# Side-chain replacements in a minibinder against a putative zinc protease

The target is a protein from Flavobacteriia annotated as containing a putative ATP-dependent zinc protease domain. The site consisted of a β-strand, the loop following it and several neighbouring residues. Every structure and binding outcome here was predicted by computation, and none was measured in an assay.

Target sequence: MEVKQKKIIGRKDIISFPSFELEHVPVKIDSGAYSSSMHCQSIEIIEFGNKAQLRVVFLDKEIKGYTGKEVVFDEFKTKTVKSSNGIAQERFFVKGTASLFGESFETVFSLTERTGLRNPILLGRRLLNKRFLIDTAKTNCSYKYENK

Starting binder, 74 residues: QPPLTLEEMKEEARAMLRRAYRQGMVSRREYRYLRRAIERLELLPTPGVTSRFVQPDPEAANRLYELSRALRAQ

Predicted starting complex, target first:
Amino acid sequence: MEVKQKKIIGRKDIISFPSFELEHVPVKIDSGAYSSSMHCQSIEIIEFGNKAQLRVVFLDKEIKGYTGKEVVFDEFKTKTVKSSNGIAQERFFVKGTASLFGESFETVFSLTERTGLRNPILLGRRLLNKRFLIDTAKTNCSYKYENK
Amino acid sequence: QPPLTLEEMKEEARAMLRRAYRQGMVSRREYRYLRRAIERLELLPTPGVTSRFVQPDPEAANRLYELSRALRAQ
């Protein structure tokens, strides 16, 4: 018999990201993706020669938990990807902390600028693997656990 | 929130520079130099980002970065 029980996480939840100053925001559990992702209203870069600052406003106004605050990253990774039209685009990756079931988990989030998304935050397998069992019939398991 | 315009970014940089000067972090000569350099800030269209701002003067760029980090650490 395995000694440790994995907590059950549903298909979606309401959680916090302290490193991004986000509280009680909606997320979708996405076992089909390795990396977690976040929609951003804006992603701005200020280049200082060989250094850069990435400035991000997370989510959009209509999403619960939107703050409008600019979060600044001095450390981030970039990847050049090709759009379907063959145009090179930069994609950005930042470390962040998610709060789930009263515990903190650091993971990496890809940042995207996509308006009109129903699920602006996707939690991928990098965060989920070896930690949770997914029950697609459930929702808000972490939220309920934290608010008993 | 709409993205910052180039002029708004320049004003943010000017405000940061004034703060640095008031705290004694730059001399008056350096202040004048960096103020002129801020006016040359450029907006560079880049797929995948809302805005990319580039300081074309590399010495000013390095110094402005150092000041920005120092002031944020306070």
């Amino acid at each position: 018999m395995e000694v440790k029980q994995k907590k059950i996480i549903g298909r979606k939840d309401i959680i916090s990201f302290p490193s991004f100053e986000l509280e009680h925001v909606p997320v979708k559990i996405d076992s089909g993706a390795y990396s977690s992702s976040m929609h951003c209203q804006s992603i701005e870069i200020i280049e200082f020669g060989n250094k850069a600052q990435l400035r991000v406003v997370f989510l959009d106004k209509e999403i619960k938990g939107y703050t409008g605050k600019e979060v600044v990253f001095d450390e981030f990774k970039t990847k050049t990807v090709k759009s379907s039209n063959g145009i090179a685009q930069e994609r950005f990756f930042v470390k962040g902390t998610a709060s789930l079931f009263g515990e903190s988990f650091e993971t990496v989030f890809s940042l995207t600028e996509r308006t009109g998304l129903r699920n602006p935050i996707l939690l991928g397998r990098r965060l989920l693997n070896k930690r949770f069992l997914i029950d697609t019939a459930k929702t808000n398991c972490s939220y309920k656990y934290e608010n008993k | 929130q709409p993205p910052l315009t180039l002029e708004e970014m320049k004003e943010e940089a000017r405000a940061m520079l004034r703060r640095a000067y008031r705290q004694g972090m730059v001399s008056r000569r350096e202040y004048r130099y960096l103020r002129r350099a801020i006016e040359r800030l450029e907006l560079l269209p880049t797929p995948g980002v809302t805005s990319r701002f580039v300081q074309p003067d590399p010495e000013a760029a390095n110094r402005l970065y150092e000041l920005s980090r120092a002031l944020r650490a306070q």

Binder residues 50 to 55 paired with the backbone of target I43, I45 and E47. The binder's first helix reached target I46 and R55, while its third lay across F48, K51 and D74. Each variant was built on the best design so far, called the parent sequence, and compared with it.

## The paired strand

With Q1V and R52Q in place, predicted binding fell. Binder Q1 had only grazed the target, whereas R52, on the strand, had rested against target I45 and formed salt bridges with E47 and E90. The variant gave no reliable pose. Losing a positive charge beside those glutamates was a plausible cause, though neither replacement was tested alone.

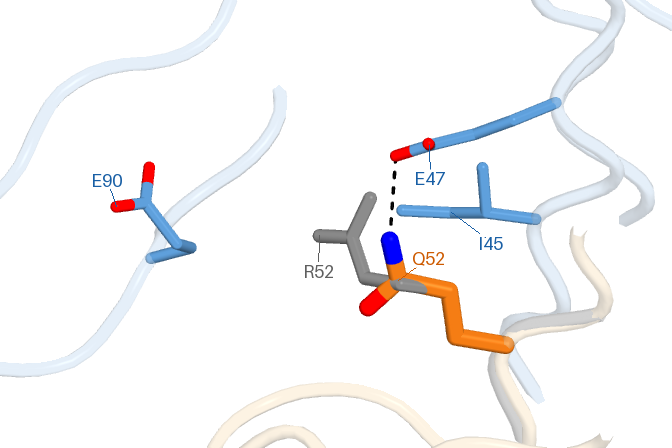
R52Q beside target I45, E47 and E90, with the old side chain gray, the new one orange and target residues blue. These views use one predicted model apiece and draw its polar contacts as dashes; the text counts only contacts that most of the models share.

By the model's reckoning, the F53M and V54L variant was a weaker binder than the parent sequence. Binder F53 had paired with the target strand and covered I46, while V54 leaned on E47. The new complex was too uncertain to interpret, but phenylalanine and valine both suit β-strands, so replacing them may have loosened the pairing.

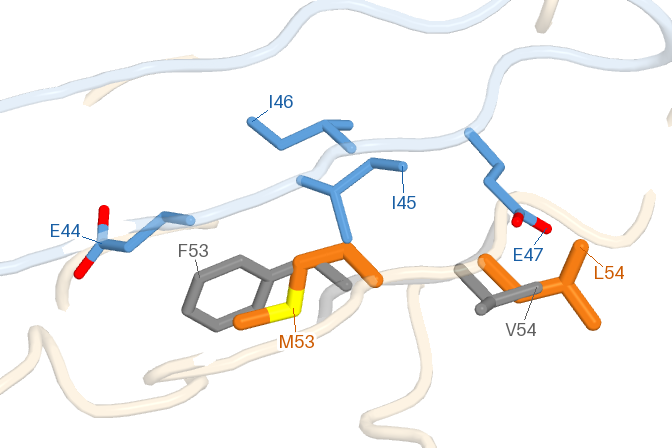
F53M and V54L along target E44, I45, I46 and E47.

## The helices around target F48

For Y65F, the computed outcome against the parent sequence was positive for binding. This third-helix ring stayed against target F48 and K51 and exchanged a contact with Q53 for one with D74. Shedding the hydroxyl may have let it settle more comfortably in this background. Y65F was carried forward.

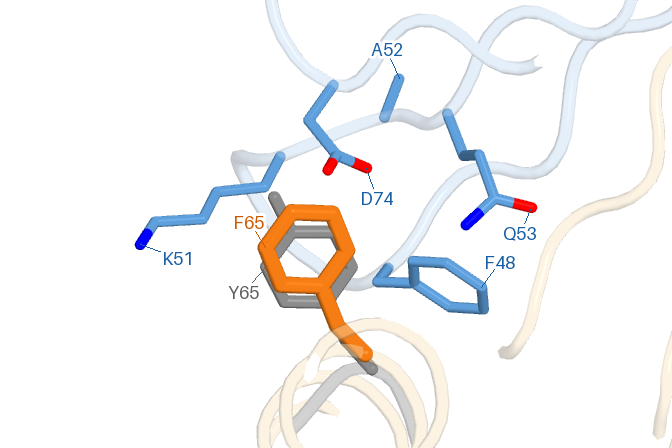
Y65F among target F48, K51, Q53 and D74.

With A13F in place, modelled binding was weaker than for the parent sequence. Alanine, in the binder's first helix, had made no lasting contact. Phenylalanine reached target I46 and F48, and binder M9 gained a contact with target R55. These added contacts did not explain the decline.

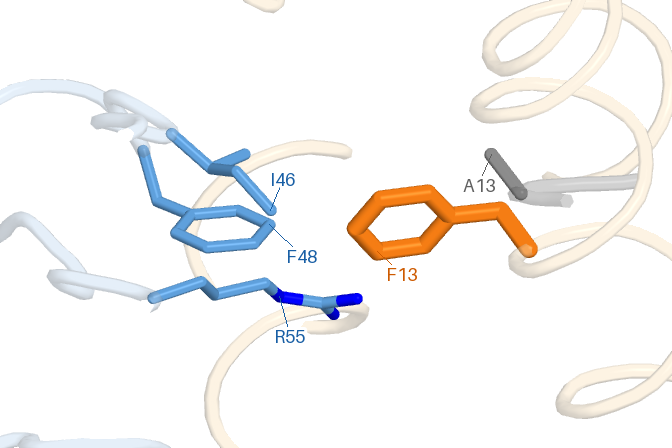
A13F near target I46, F48 and R55.

Relative to the parent sequence, Q55M with F65H weakened the predicted association. Binder residue 55, just past the strand, lost its backbone hydrogen bond to target E47, and H65 kept target F48 but let go of K51 and D74. Binder F53 and S68 also lost their respective contacts with target I46 and Q53. Either the frayed pairing or the smaller, more polar ring could have been responsible.

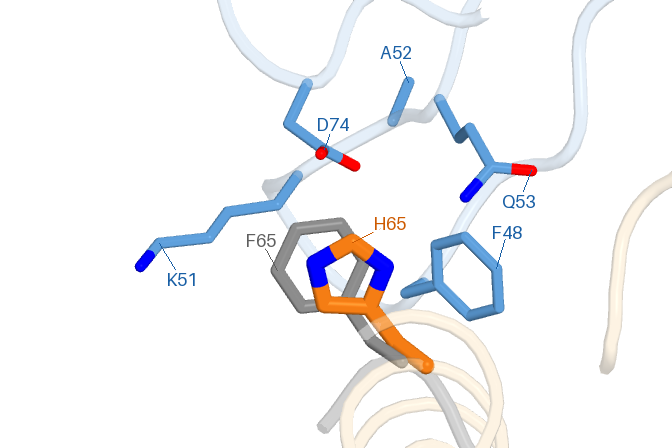
F65H with target F48, K51, Q53 and D74.

## The loop leading into the binder's strand

With V49T and R52H in place, predicted binding fell sharply, and no dependable pose emerged. Binder V49 had sat against target I45 and F92, and R52 had bridged to E47 and E90. Threonine adds polarity, while histidine is shorter than arginine and mostly neutral, so both may have matched their surroundings poorly.

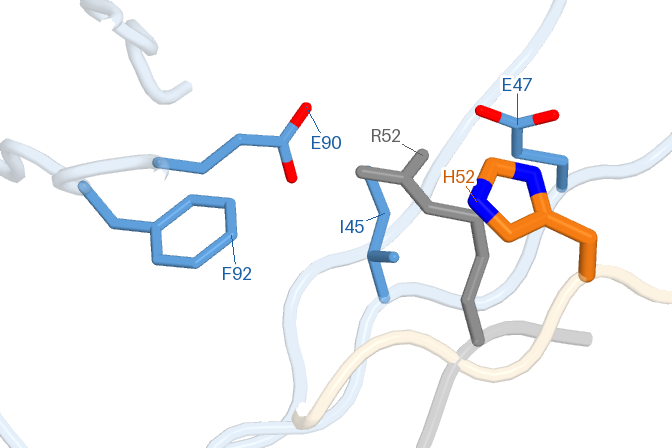
R52H near target I45, E47, E90 and F92.

The model rated the T50M and A61W variant a much weaker binder than the parent sequence and could not place it reliably. Binder T50 had hydrogen-bonded to target E113 and the I43 backbone, and A61, in the third helix, had touched target F48. Methionine lacks threonine's hydroxyl, and tryptophan may have crowded the target loop.

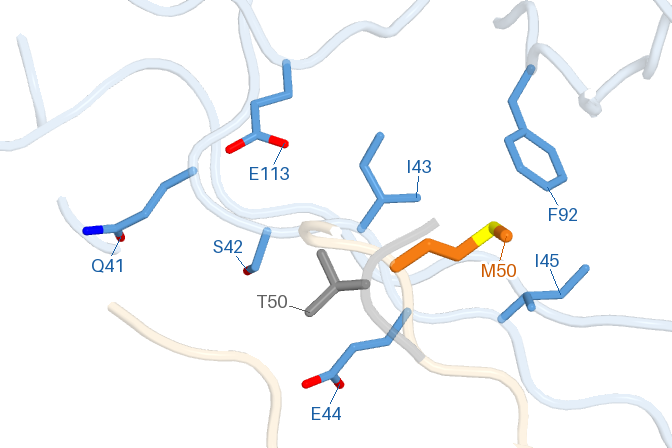
T50M beside target S42, I43, E44 and E113.

For V49F with F53W, the computed outcome was strongly negative. The parent sequence had set V49 against target I45 and F92, and F53 against I46. Both replacements added hydrophobic bulk, which may have obstructed strand pairing, although there was no trustworthy structure to check.

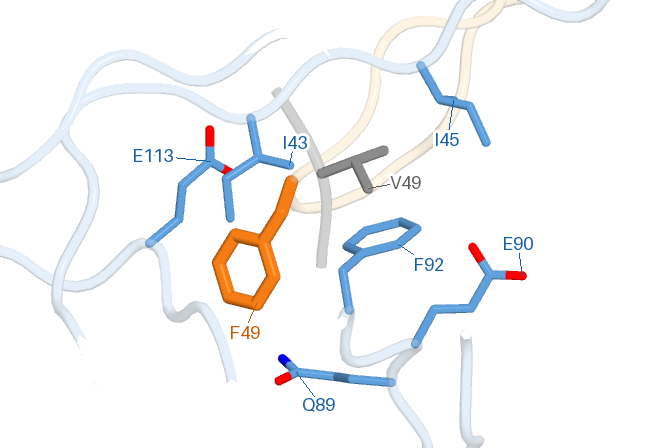
V49F near target I43, I45 and F92.

## The target's F48 loop and its surroundings

With P47T and F65W in place, expected binding was weaker than for the parent sequence. Binder P47, in a loop, had touched target Q89, and F65 had lain among F48, K51 and D74. The new arrangement remained unresolved, leaving a floppier loop and an oversized ring as possible explanations.

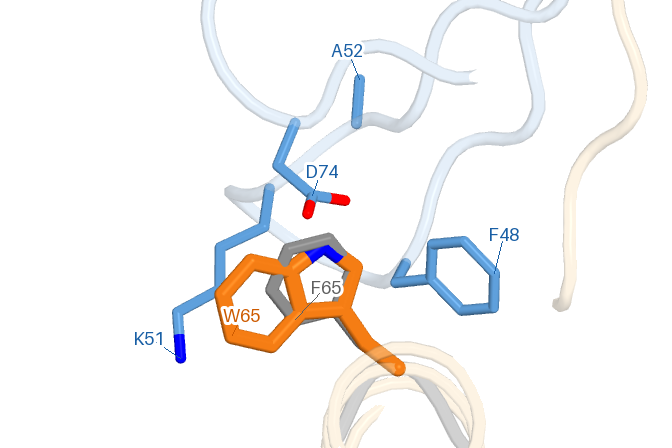
F65W among target F48, K51 and D74.

Relative to the parent sequence, Q55F with A61G greatly strengthened the predicted association. Binder F55 retained the backbone bond to target E47 and added nonpolar packing against I46 and F48. G61 only brushed target F48 and G49, while its neighbour N62 gained hydrogen bonds to target N50. Binder R52 lost its packing against E47. The new ring probably buried hydrophobic surface, and glycine may have made room, but their contributions could not be separated. Both were carried forward.

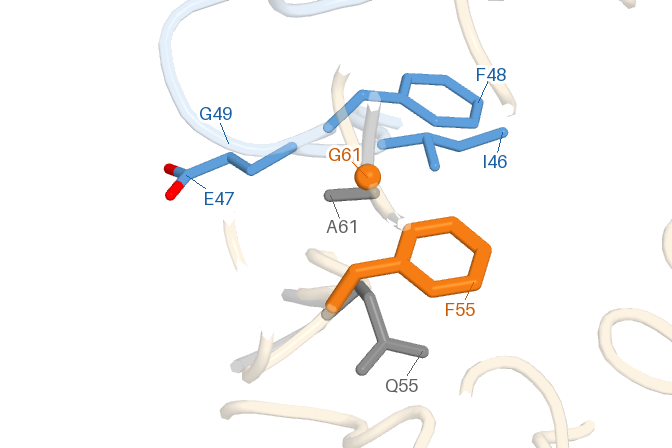
Q55F and A61G around target I46, E47, F48 and G49.

With A13F and N62D in place, predicted binding rose. Binder F13 again reached target I46 and F48. D62 kept the hydrogen bonds to target N50, packed against it and added a bond to the K51 backbone, as suits a carboxylate facing loop amides. Binder V49, T50 and R52 regained contacts, while S68 lost its bond to target Q53. Since A13F alone had hurt earlier, either N62D outweighed it or the new background accommodated it better. Both replacements joined the parent sequence.

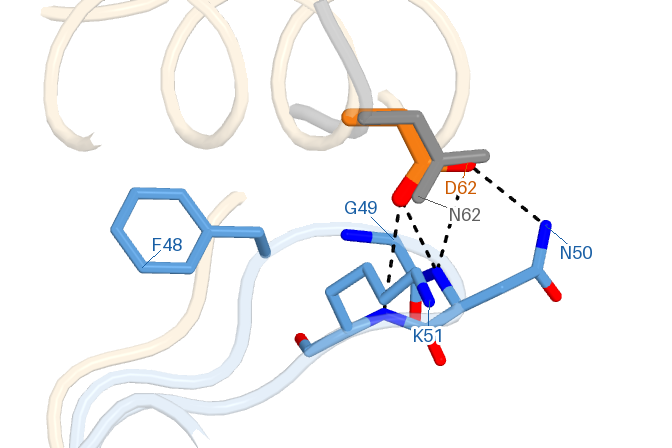
N62D beside target F48, G49, N50 and K51.

## The flanks of the interface

By the model's reckoning, the V49R variant was about as good a binder as the parent sequence, which was retained. Arginine left target I43 and F92 for a salt bridge with D60 and a contact with E113. Backbone pairing with target I43 passed from binder T50 to S51, so the loop seemed to have traded one arrangement for a comparable one.

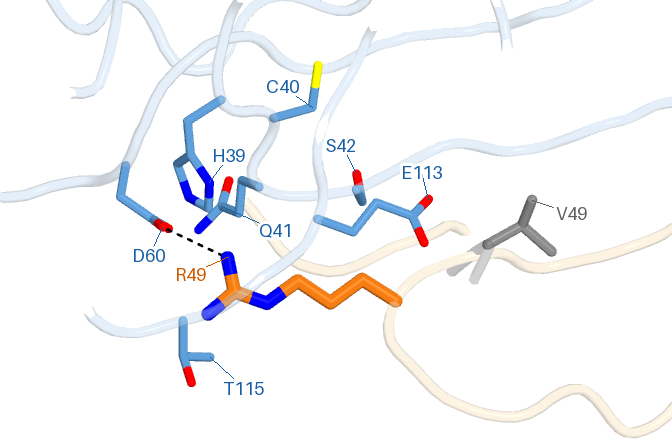
V49R near target D60 and E113, with the old binder laid onto the new pose.

For P3G with D62E, the computed outcome was flat, and neither was kept. Binder residue 3 remained marginal to the interface. The longer E62 still hydrogen-bonded to target N50 but lost its packing there and the bond to K51. Contacts gained by binder P2 and S68, with target Q41 and Q53, may have compensated.

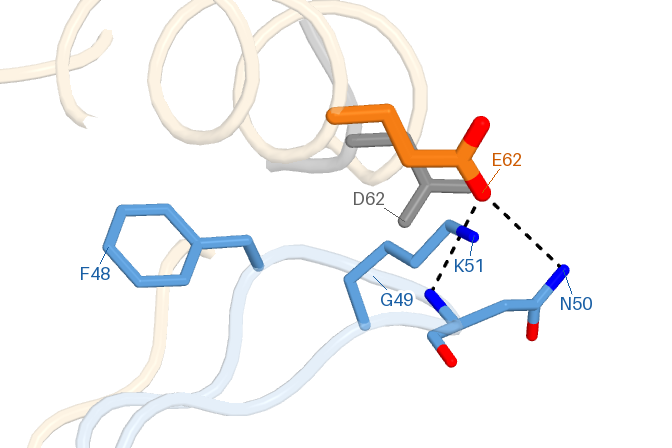
D62E beside target N50 and K51.

With F65Y in place, predicted binding was about the same as for the parent sequence, so F65 stayed. Tyrosine kept the ring's contacts and hydrogen-bonded to target D74, while binder L64 slipped off target F48. Phenylalanine's earlier advantage apparently depended on the surrounding sequence.

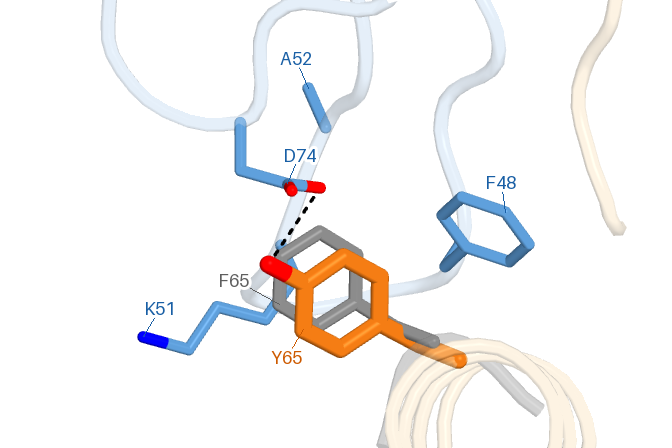
F65Y among target F48, K51 and D74.

Relative to the parent sequence, T50Y with R72Y weakened the modelled association. Binder Y50 lay against target I43, I45 and F92 and hydrogen-bonded to E90, but gave up threonine's bonds to I43 and E113, with S51 taking over the backbone pairing. Binder V49 left its hydrophobic patch. In the third helix, Y72 lost the salt bridge to target D74. The new packing seemingly failed to repay these losses.

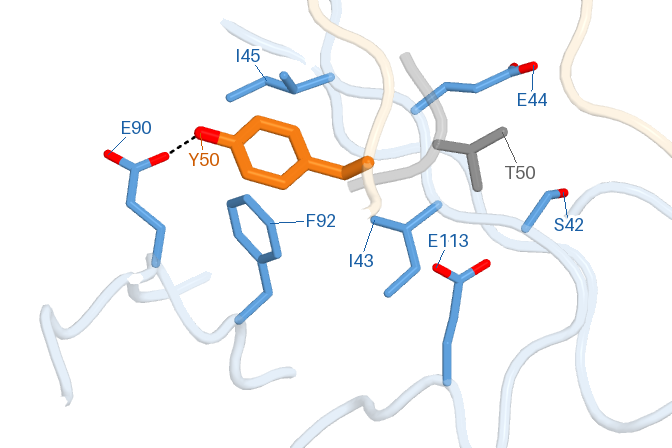
T50Y among target I43, I45, E90, F92 and E113.

With F13N and D62Y in place, predicted binding dropped steeply. The small, polar N13 left target I46 and scarcely reached F48. Y62 leaned on target K51 without aspartate's hydrogen bonds, and binder V49 lost contact with target I43. Lost hydrophobic cover, lost loop bonds or both could have accounted for the drop.

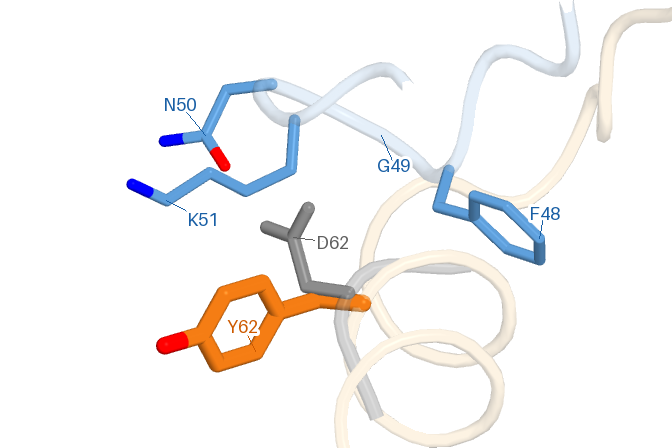
D62Y beside target F48, N50 and K51.

## The interface as a whole

The best design carried A13F, Q55F, A61G, N62D and Y65F. It had a confidently modelled interface and was predicted to bind far better than the start.

Final sequence: QPPLTLEEMKEEFRAMLRRAYRQGMVSRREYRYLRRAIERLELLPTPGVTSRFVFPDPEAGDRLFELSRALRAQ

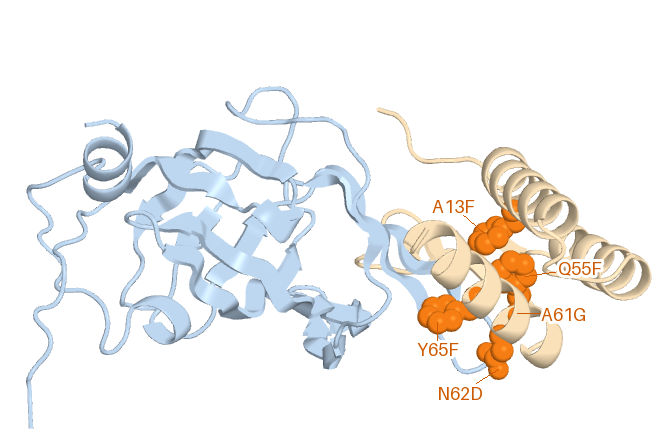
The final complex, with the target pale blue, the binder pale orange and side chains that differ from the start as orange spheres.

The predictions favored a binder that paired its backbone with target I43, I45 and E47 and covered I46 and F48 with aromatic rings. That meant phenylalanine at binder positions 53 and 55, the latter together with glycine at 61, and phenylalanine or, in the final background, tyrosine at 65. Binder F13 covered the same patch but never showed a benefit alone.

Around that core, they favored threonine at binder position 50 for target I43 and E113, arginine at 52 for E47 and E90, aspartate or glutamate at 62 for the N50 loop, and arginine at 72 for D74. Position 49 accepted valine or, with a rearranged loop, arginine.

They disfavored removing the arginines at 52 and 72, placing tryptophan at 53, 61 or 65, histidine at 65 or tyrosine at 62, and enlarging residue 50. Each of those cautions came from paired replacements, so the blame on any single position remained an inference.